# Reading a nanobody's interface with a MaoC family dehydratase

The target is a MaoC family dehydratase from a Chloroflexota bacterium, possibly a single domain of it.

Target sequence: MTDARWVGRSYETAPYQVTEKSIRDYMAAVGDERDGGDLMAPPTYAMVYGFDAFWQLWTDQEVALDVAHLVHGEQRFSFHRPVRPGDRIRTTGRLTAINTRGDMELVTFELRAVDDQDQPVSDGTALFIIRKP

Starting nanobody (VHH): QVQLVESGGGLVQPGGSLRLSCAASGITFDRNFMGWYRQAPGKQRELVARSSGDGTVVYADSVKGRFTISRDNDKSTVYLQMNSLKPEDTAVYYCNIVEIFRPNFLIINSWGQGTQVTVSS

Predicted complex (target, then binder):
Amino acid sequence: MTDARWVGRSYETAPYQVTEKSIRDYMAAVGDERDGGDLMAPPTYAMVYGFDAFWQLWTDQEVALDVAHLVHGEQRFSFHRPVRPGDRIRTTGRLTAINTRGDMELVTFELRAVDDQDQPVSDGTALFIIRKP
Amino acid sequence: QVQLVESGGGLVQPGGSLRLSCAASGITFDRNFMGWYRQAPGKQRELVARSSGDGTVVYADSVKGRFTISRDNDKSTVYLQMNSLKPEDTAVYYCNIVEIFRPNFLIINSWGQGTQVTVSS
Repeated sequence: MTDARWVGRSYETAPYQVTEKSIRDYMAAVGDERDGGDLMAPPTYAMVYGFDAFWQLWTDQEVALDVAHLVHGEQRFSFHRPVRPGDRIRTTGRLTAINTRGDMELVTFELRAVDDQDQPVSDGTALFIIRKP
Repeated sequence: QVQLVESGGGLVQPGGSLRLSCAASGITFDRNFMGWYRQAPGKQRELVARSSGDGTVVYADSVKGRFTISRDNDKSTVYLQMNSLKPEDTAVYYCNIVEIFRPNFLIINSWGQGTQVTVSS
């Protein structure tokens, strides 16, 4: 069982440098074939530039999430502006809830991303489900 | 696909030592966790120790100070050095790898067949 005392922990990424290659690689990986006009990342690209916030949560030695029994249950986004090659993005993730539902532990991780001028880029919520043995 | 080959289990007296090894093949993604779980008769499988590729480690409280996880990334192998073994350490020990496909957070989980560790006088 993950200890609820860790609710409130925050993790911040280093600035993520958005490139055309990173956007195109992401689009190919998720099967997004739209590519007309100016290149813009799909909103779900937030999972790319925010990845290191998740990685910090998953590797936090005190929180000690049971990653072997963890699945990514739900992801929601609010998108404030398009992301383009050349953008620099910092993401803060915060552990906001740990709830038990039967044999499942529900872990909520909220994300806020800003550019290098501190303007909002996106907000997100991830739900992780950890099944109790 | 990932294949995991465990070795090093056996019968040992209390206070003894064992070293478990797990060689992985077919690992594709650089962001991963390798580690050990154990399951004693009548109990649920529990984490023993876990290492990320970038060097962070987690131990179960019951094994801190007695067990040491280490990892050889060049050989894709994880080790568990178990010292000061106690009868309550008796279990099947399973090697585990969790891989992260970074573009879409696909979590890919693989388990070994398990190796028996028995601590008995």

The target site combines helical residues, including F51, F54, W55 and W58, a loop spanning Q61 to H69, and strand residues such as L70, H72 and F128. Numbering is sequential along each chain and follows no antibody scheme. All structures and outcomes here are computed, not measured. Each round modifies the best design so far, called the parent.

## Round 1: S52E, D54I, I107D

Q: Do S52E, D54I and I107D together tend to improve or spoil binding?

A: They spoil predicted binding badly. In the parent, CDR2 residues S52 and D54 respectively touch and hydrogen-bond to target W55, while I107 in CDR3 meets target L70. The variant cannot be placed reliably. New charges beside hydrophobic residues may be responsible, but no substitution is isolated.

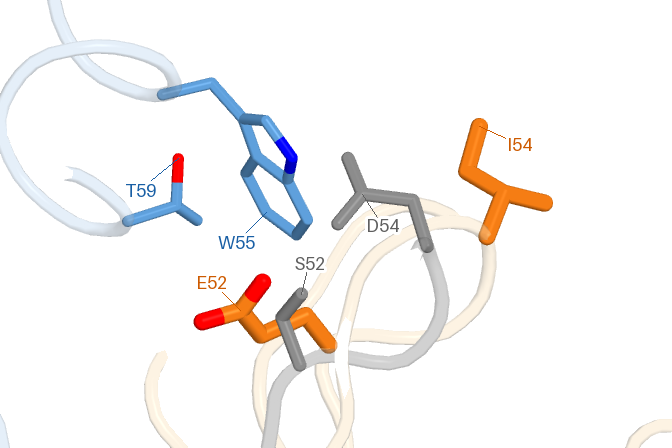
S52E and D54I, with old side chains gray, new ones orange, and target W55 and T59 blue. Throughout, dashed lines are the polar contacts of just the one model drawn; the text counts only contacts that most of the models share.

## Round 2: R31M

Q: Is binding preserved in the R31M variant?

A: No, predicted binding is reduced. In CDR1, methionine keeps arginine's packing against target F51 and W55 but cannot form its salt bridge to target D52, which probably explains the cost.

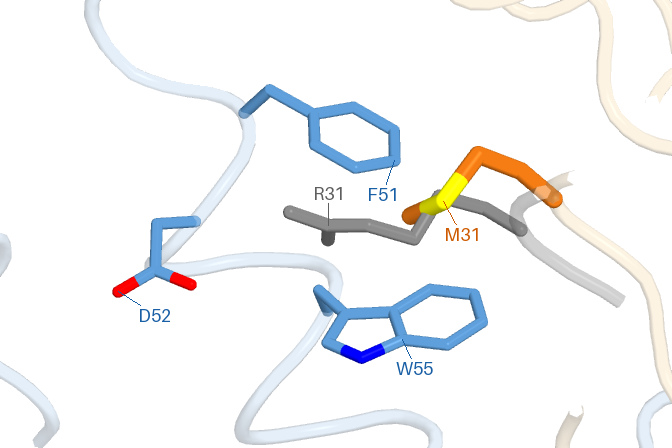
R31M beside target F51, D52 and W55.

## Round 3: N109S

Q: Does N109S leave affinity intact?

A: Predicted affinity actually increases, and N109S is carried forward. This CDR3 position keeps its hydrogen bond to the backbone of target A68 but stops packing there, while framework R45 gains contact with target P133. The smaller serine may make the same bond with less crowding.

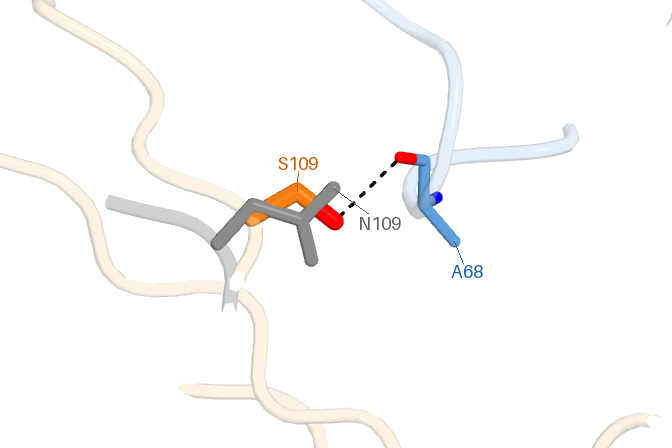
N109S beside target A68.

## Round 4: G53S

Q: Does G53S tend to help or harm binding?

A: It helps predicted binding and joins the parent. The CDR2 glycine has no lasting target contact, whereas serine grazes target W55. Binder D54 gains packing on that tryptophan as binder I100 loses it. Serine may steady the loop, being less flexible than glycine.

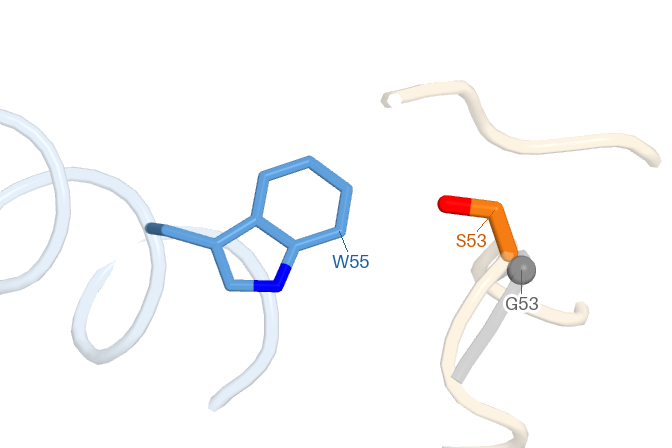
G53S beside target W55.

## Round 5: R31Y, F33I, N104T

Q: Is binding preserved with R31Y, F33I and N104T?

A: No, modelled binding weakens. Y31 keeps target F51 and W55 but loses the salt bridge. Also in CDR1, I33 retains target W55 and V67 while giving up W58 and T59. CDR3 position 104 remains marginal, and binder Y37, R50 and I107 lose packing. The cost cannot be assigned to any one substitution.

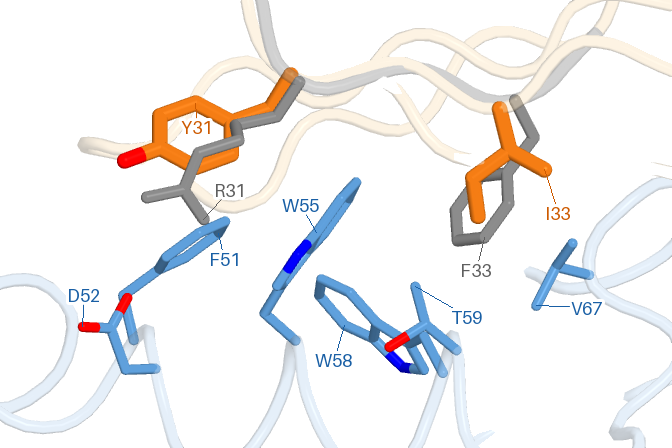
F33I and R31Y with target F51, D52, W55, W58, T59 and V67.

## Round 6: R31Y, F101D, P103L

Q: Do R31Y, F101D and P103L leave affinity intact?

A: Computed affinity rises, and all three are carried forward. Y31 packs against target F51 and W55, so the salt bridge is dispensable in this combination. In CDR3, position 101 has no steady contact before or after, and L103 keeps target A29 but loses Y26.

Binder F105 trades target F51 for F128, while binder I107 trades target V71 for W58 and F128. CDR3 may be settling more favorably, though no single substitution earns the credit.

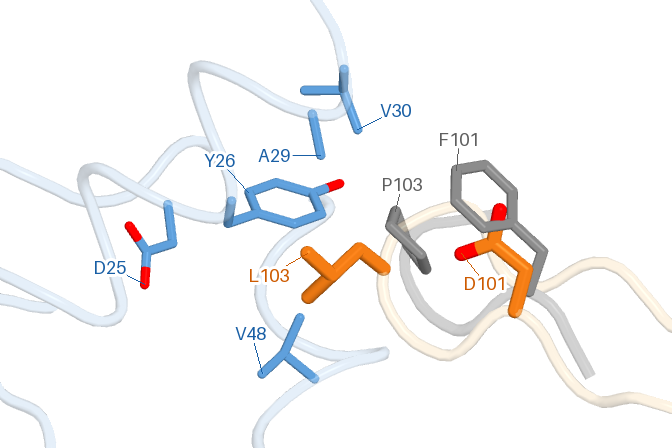
P103L and F101D with target D25, Y26, A29, V30 and V48.

## Round 7: V57F

Q: Does V57F improve or spoil binding?

A: It seems to do neither in the prediction, so the parent stays. This CDR2 residue hydrogen-bonds to target Q61 through its backbone, which either amino acid can supply. Neighboring binder V58 shifts from target Q61 to A64.

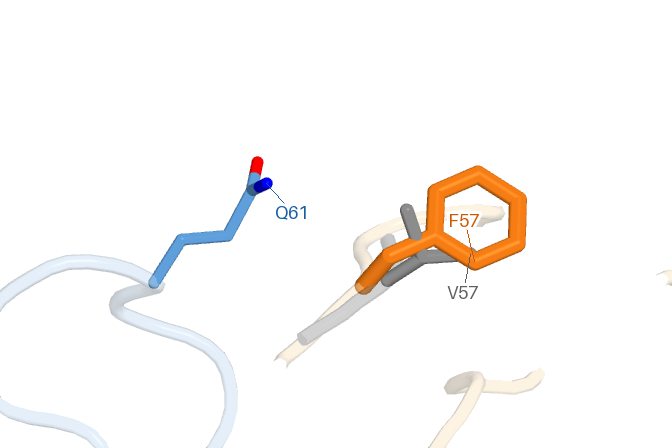
V57F beside target Q61.

## Round 8: F33L

Q: Is binding preserved in the F33L variant?

A: Yes, predicted binding is essentially preserved, though the parent keeps F33. Leucine retains target W55 but loses W58, T59 and V67. New contacts, from binder R45 to target H69 and binder F105 to target F51, may compensate.

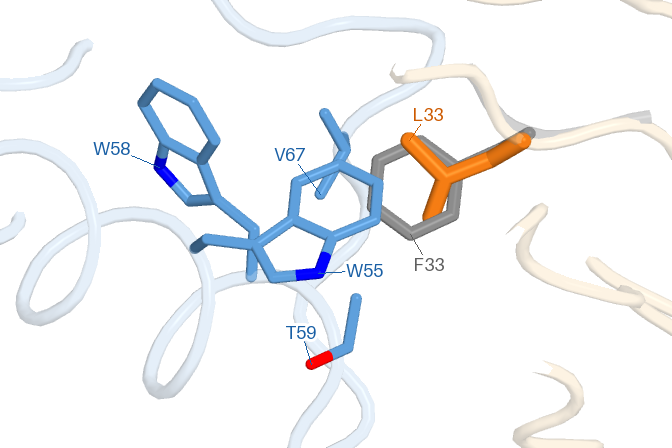
F33L with target W55, W58, T59 and V67.

## Round 9: D54E, T56A, R102H

Q: Do D54E, T56A and R102H leave affinity intact?

A: Yes, expected affinity is intact, and the parent stands. In CDR2, E54 still hydrogen-bonds to and packs against target W55, and A56 still meets target T59 and Q61. In CDR3, H102 keeps target F51. Conserving these contacts plausibly explains the tolerance.

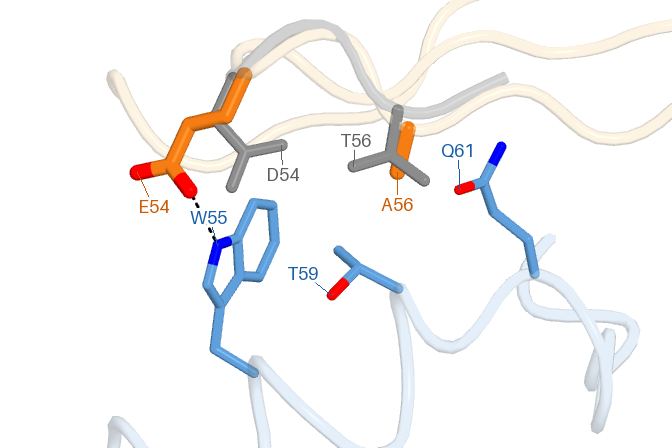
T56A and D54E with target W55, T59 and Q61.

## Round 10: L103M

Q: Does L103M tend to strengthen or weaken binding?

A: Neither is predicted, so L103 stays. Methionine, another hydrophobic side chain, keeps target A29 and adds Y26 without evident benefit.

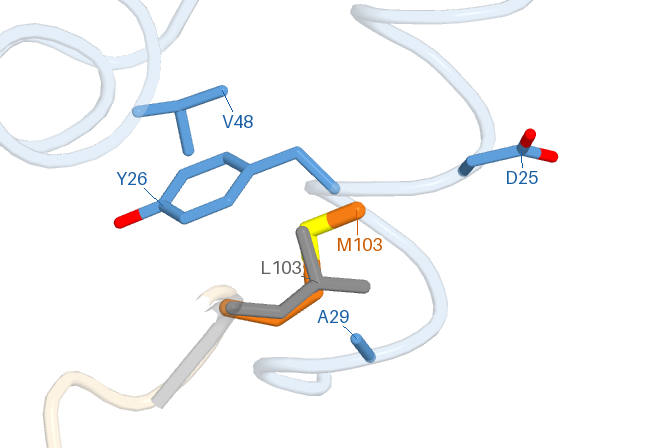
L103M with target D25, Y26, A29 and V48.

## Round 11: F105Y

Q: Is binding preserved with F105Y?

A: No, computed binding is reduced. F105 sits among target M47, F54, W58, H72 and F128. Tyrosine keeps target M47 and H72 but exchanges the others for Q75 and F77. Its hydroxyl probably suits this largely nonpolar pocket poorly, displacing the ring.

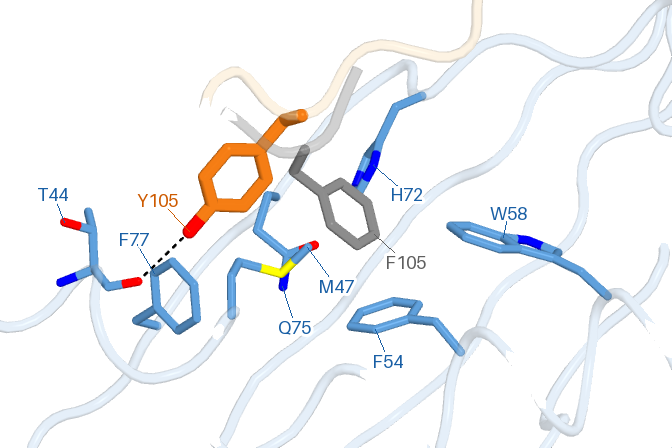
F105Y with target M47, F54, W58, H72, Q75 and F77.

## Round 12: Y31S, V98T, I107W

Q: Do Y31S, V98T and I107W leave affinity intact?

A: No, predicted affinity drops sharply. S31 keeps target W55 but loses F51. In CDR3, the more polar T98 only brushes target V67 and A68, where valine packs. W107 loses target F128 but keeps W58 and L70, adding hydrogen bonds to the target backbone at V67 and L70. Lost hydrophobic packing may outweigh both these bonds and a new salt bridge from binder R102 to target D52.

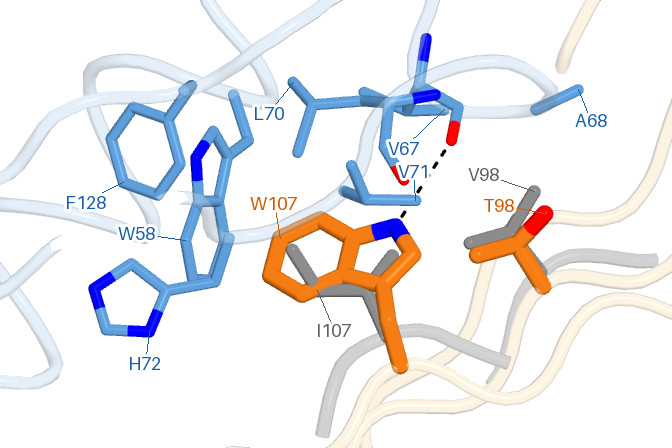
I107W and V98T with target W58, V67, A68, L70 and F128.

## Round 13: T56K

Q: Does T56K improve or spoil binding?

A: Modelled binding is about the same, and T56 stays. Lysine preserves packing on target T59 and Q61 and adds a hydrogen bond to T59, which may merely replace one to water.

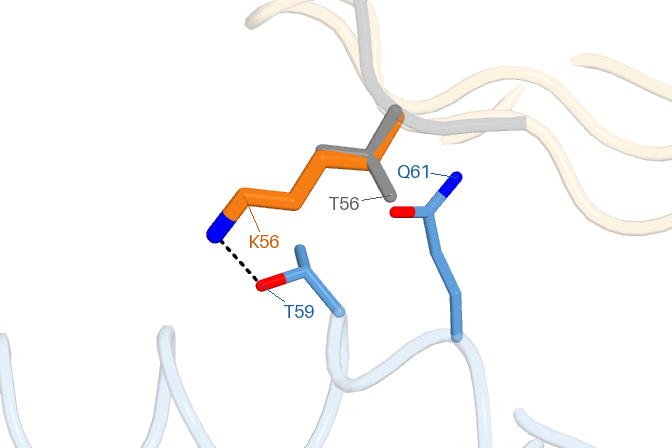
T56K beside target T59 and Q61.

## Round 14: T28I, T56K, N104T

Q: Is binding preserved with T28I, T56K and N104T?

A: Yes, predicted binding is essentially unchanged, and none is adopted. CDR1 position 28 stays out of steady contact, K56 again bonds to target T59, and T104 rests more firmly on target A29. Binder R102 gains a salt bridge to target D52 and a hydrogen bond to the backbone of target V48, but binder I107 loses target L70 and F128. Gains and losses may cancel.

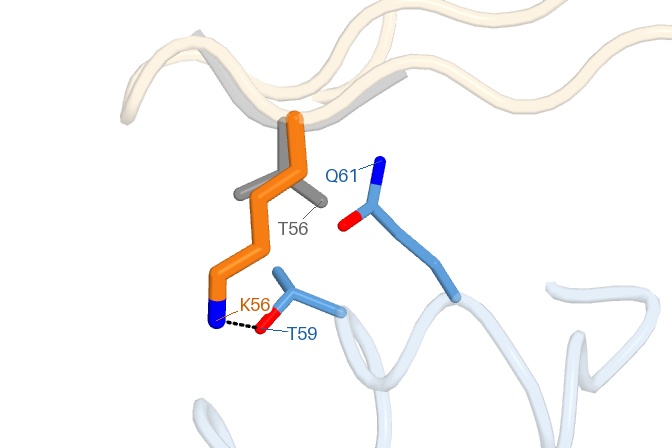
T56K with target T59 and Q61.

## Round 15: D54L, T56Q, I107Q

Q: Do D54L, T56Q and I107Q leave affinity intact?

A: No, computed affinity drops. L54 touches target W55 without a hydrogen bond, and Q56 keeps target T59 but loses Q61. Q107 retains target W58 but loses L70 and F128, and binder F105 also leaves F128. The missing bond and thinner hydrophobic packing are both plausible causes.

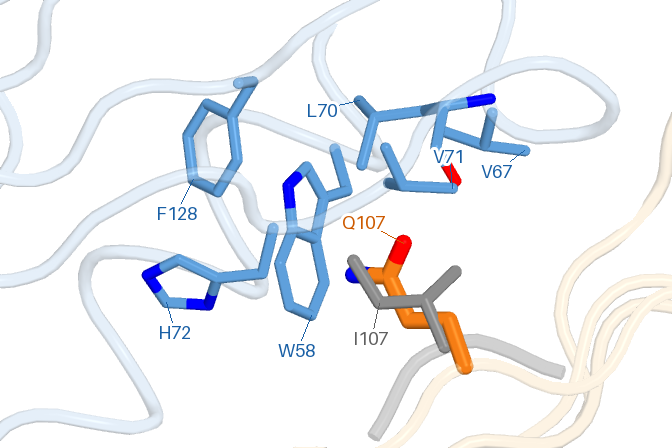
I107Q with target W58, L70 and F128.

## Round 16: N96I

Q: Does N96I tend to improve or spoil binding?

A: It spoils predicted binding severely. N96, at the base of CDR3, only grazes target A68. Isoleucine has no steady contact, and the nanobody docks differently. So slight a contact does not explain the loss; asparagine may instead support the loop's shape.

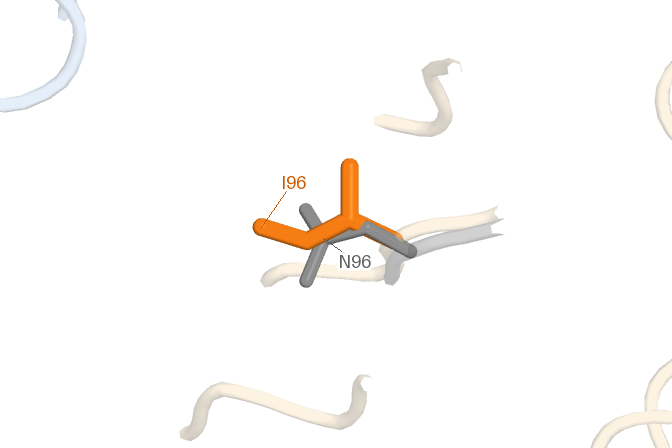
N96I, with the old binder laid onto the new pose.

## What this target wants

The best design is the parent from round 6, carrying R31Y, G53S, F101D, P103L and N109S. Its predicted binding is far better than the starting nanobody's, and its interface is confidently modelled.

Final sequence: QVQLVESGGGLVQPGGSLRLSCAASGITFDYNFMGWYRQAPGKQRELVARSSSDGTVVYADSVKGRFTISRDNDKSTVYLQMNSLKPEDTAVYYCNIVEIDRLNFLIISSWGQGTQVTVSS

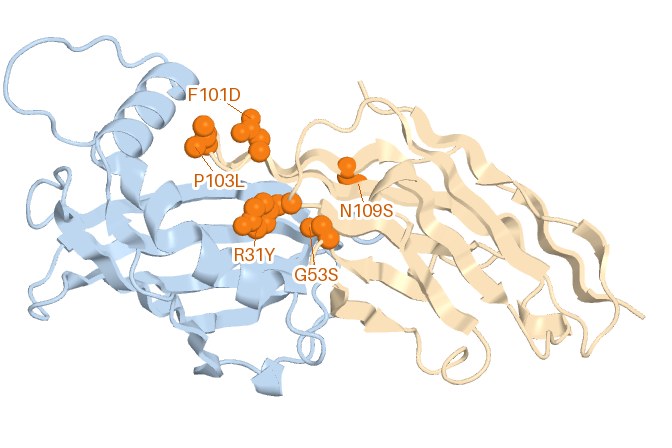
The final complex, with the target pale blue, the binder pale orange, and side chains that differ from the start as orange spheres.

The predictions favor a hydrophobic CDR3 face: binder F105 and I107 against target W58 and F128, binder I100 against target F51 and W58, and binder V98 against target V67 and A68. Around target W55, they favor a large side chain at binder position 31 (tyrosine in the best combination), phenylalanine or leucine at 33, serine at 53, and a hydrogen-bonding acid at 54.

Along the target loop, they favor a small serine at binder position 109, bonded to the backbone of target A68, while framework Y37 bonds to target D66. Binder positions 56, 57, 102 and 103 tolerate some variety.

The predictions disfavor M31, I96 and Y105 in the binder, each tested alone. Replacing I107 with a charged, polar or bulky residue also fares poorly, though always alongside other substitutions. An added hydrogen bond or salt bridge does not by itself promise stronger predicted binding.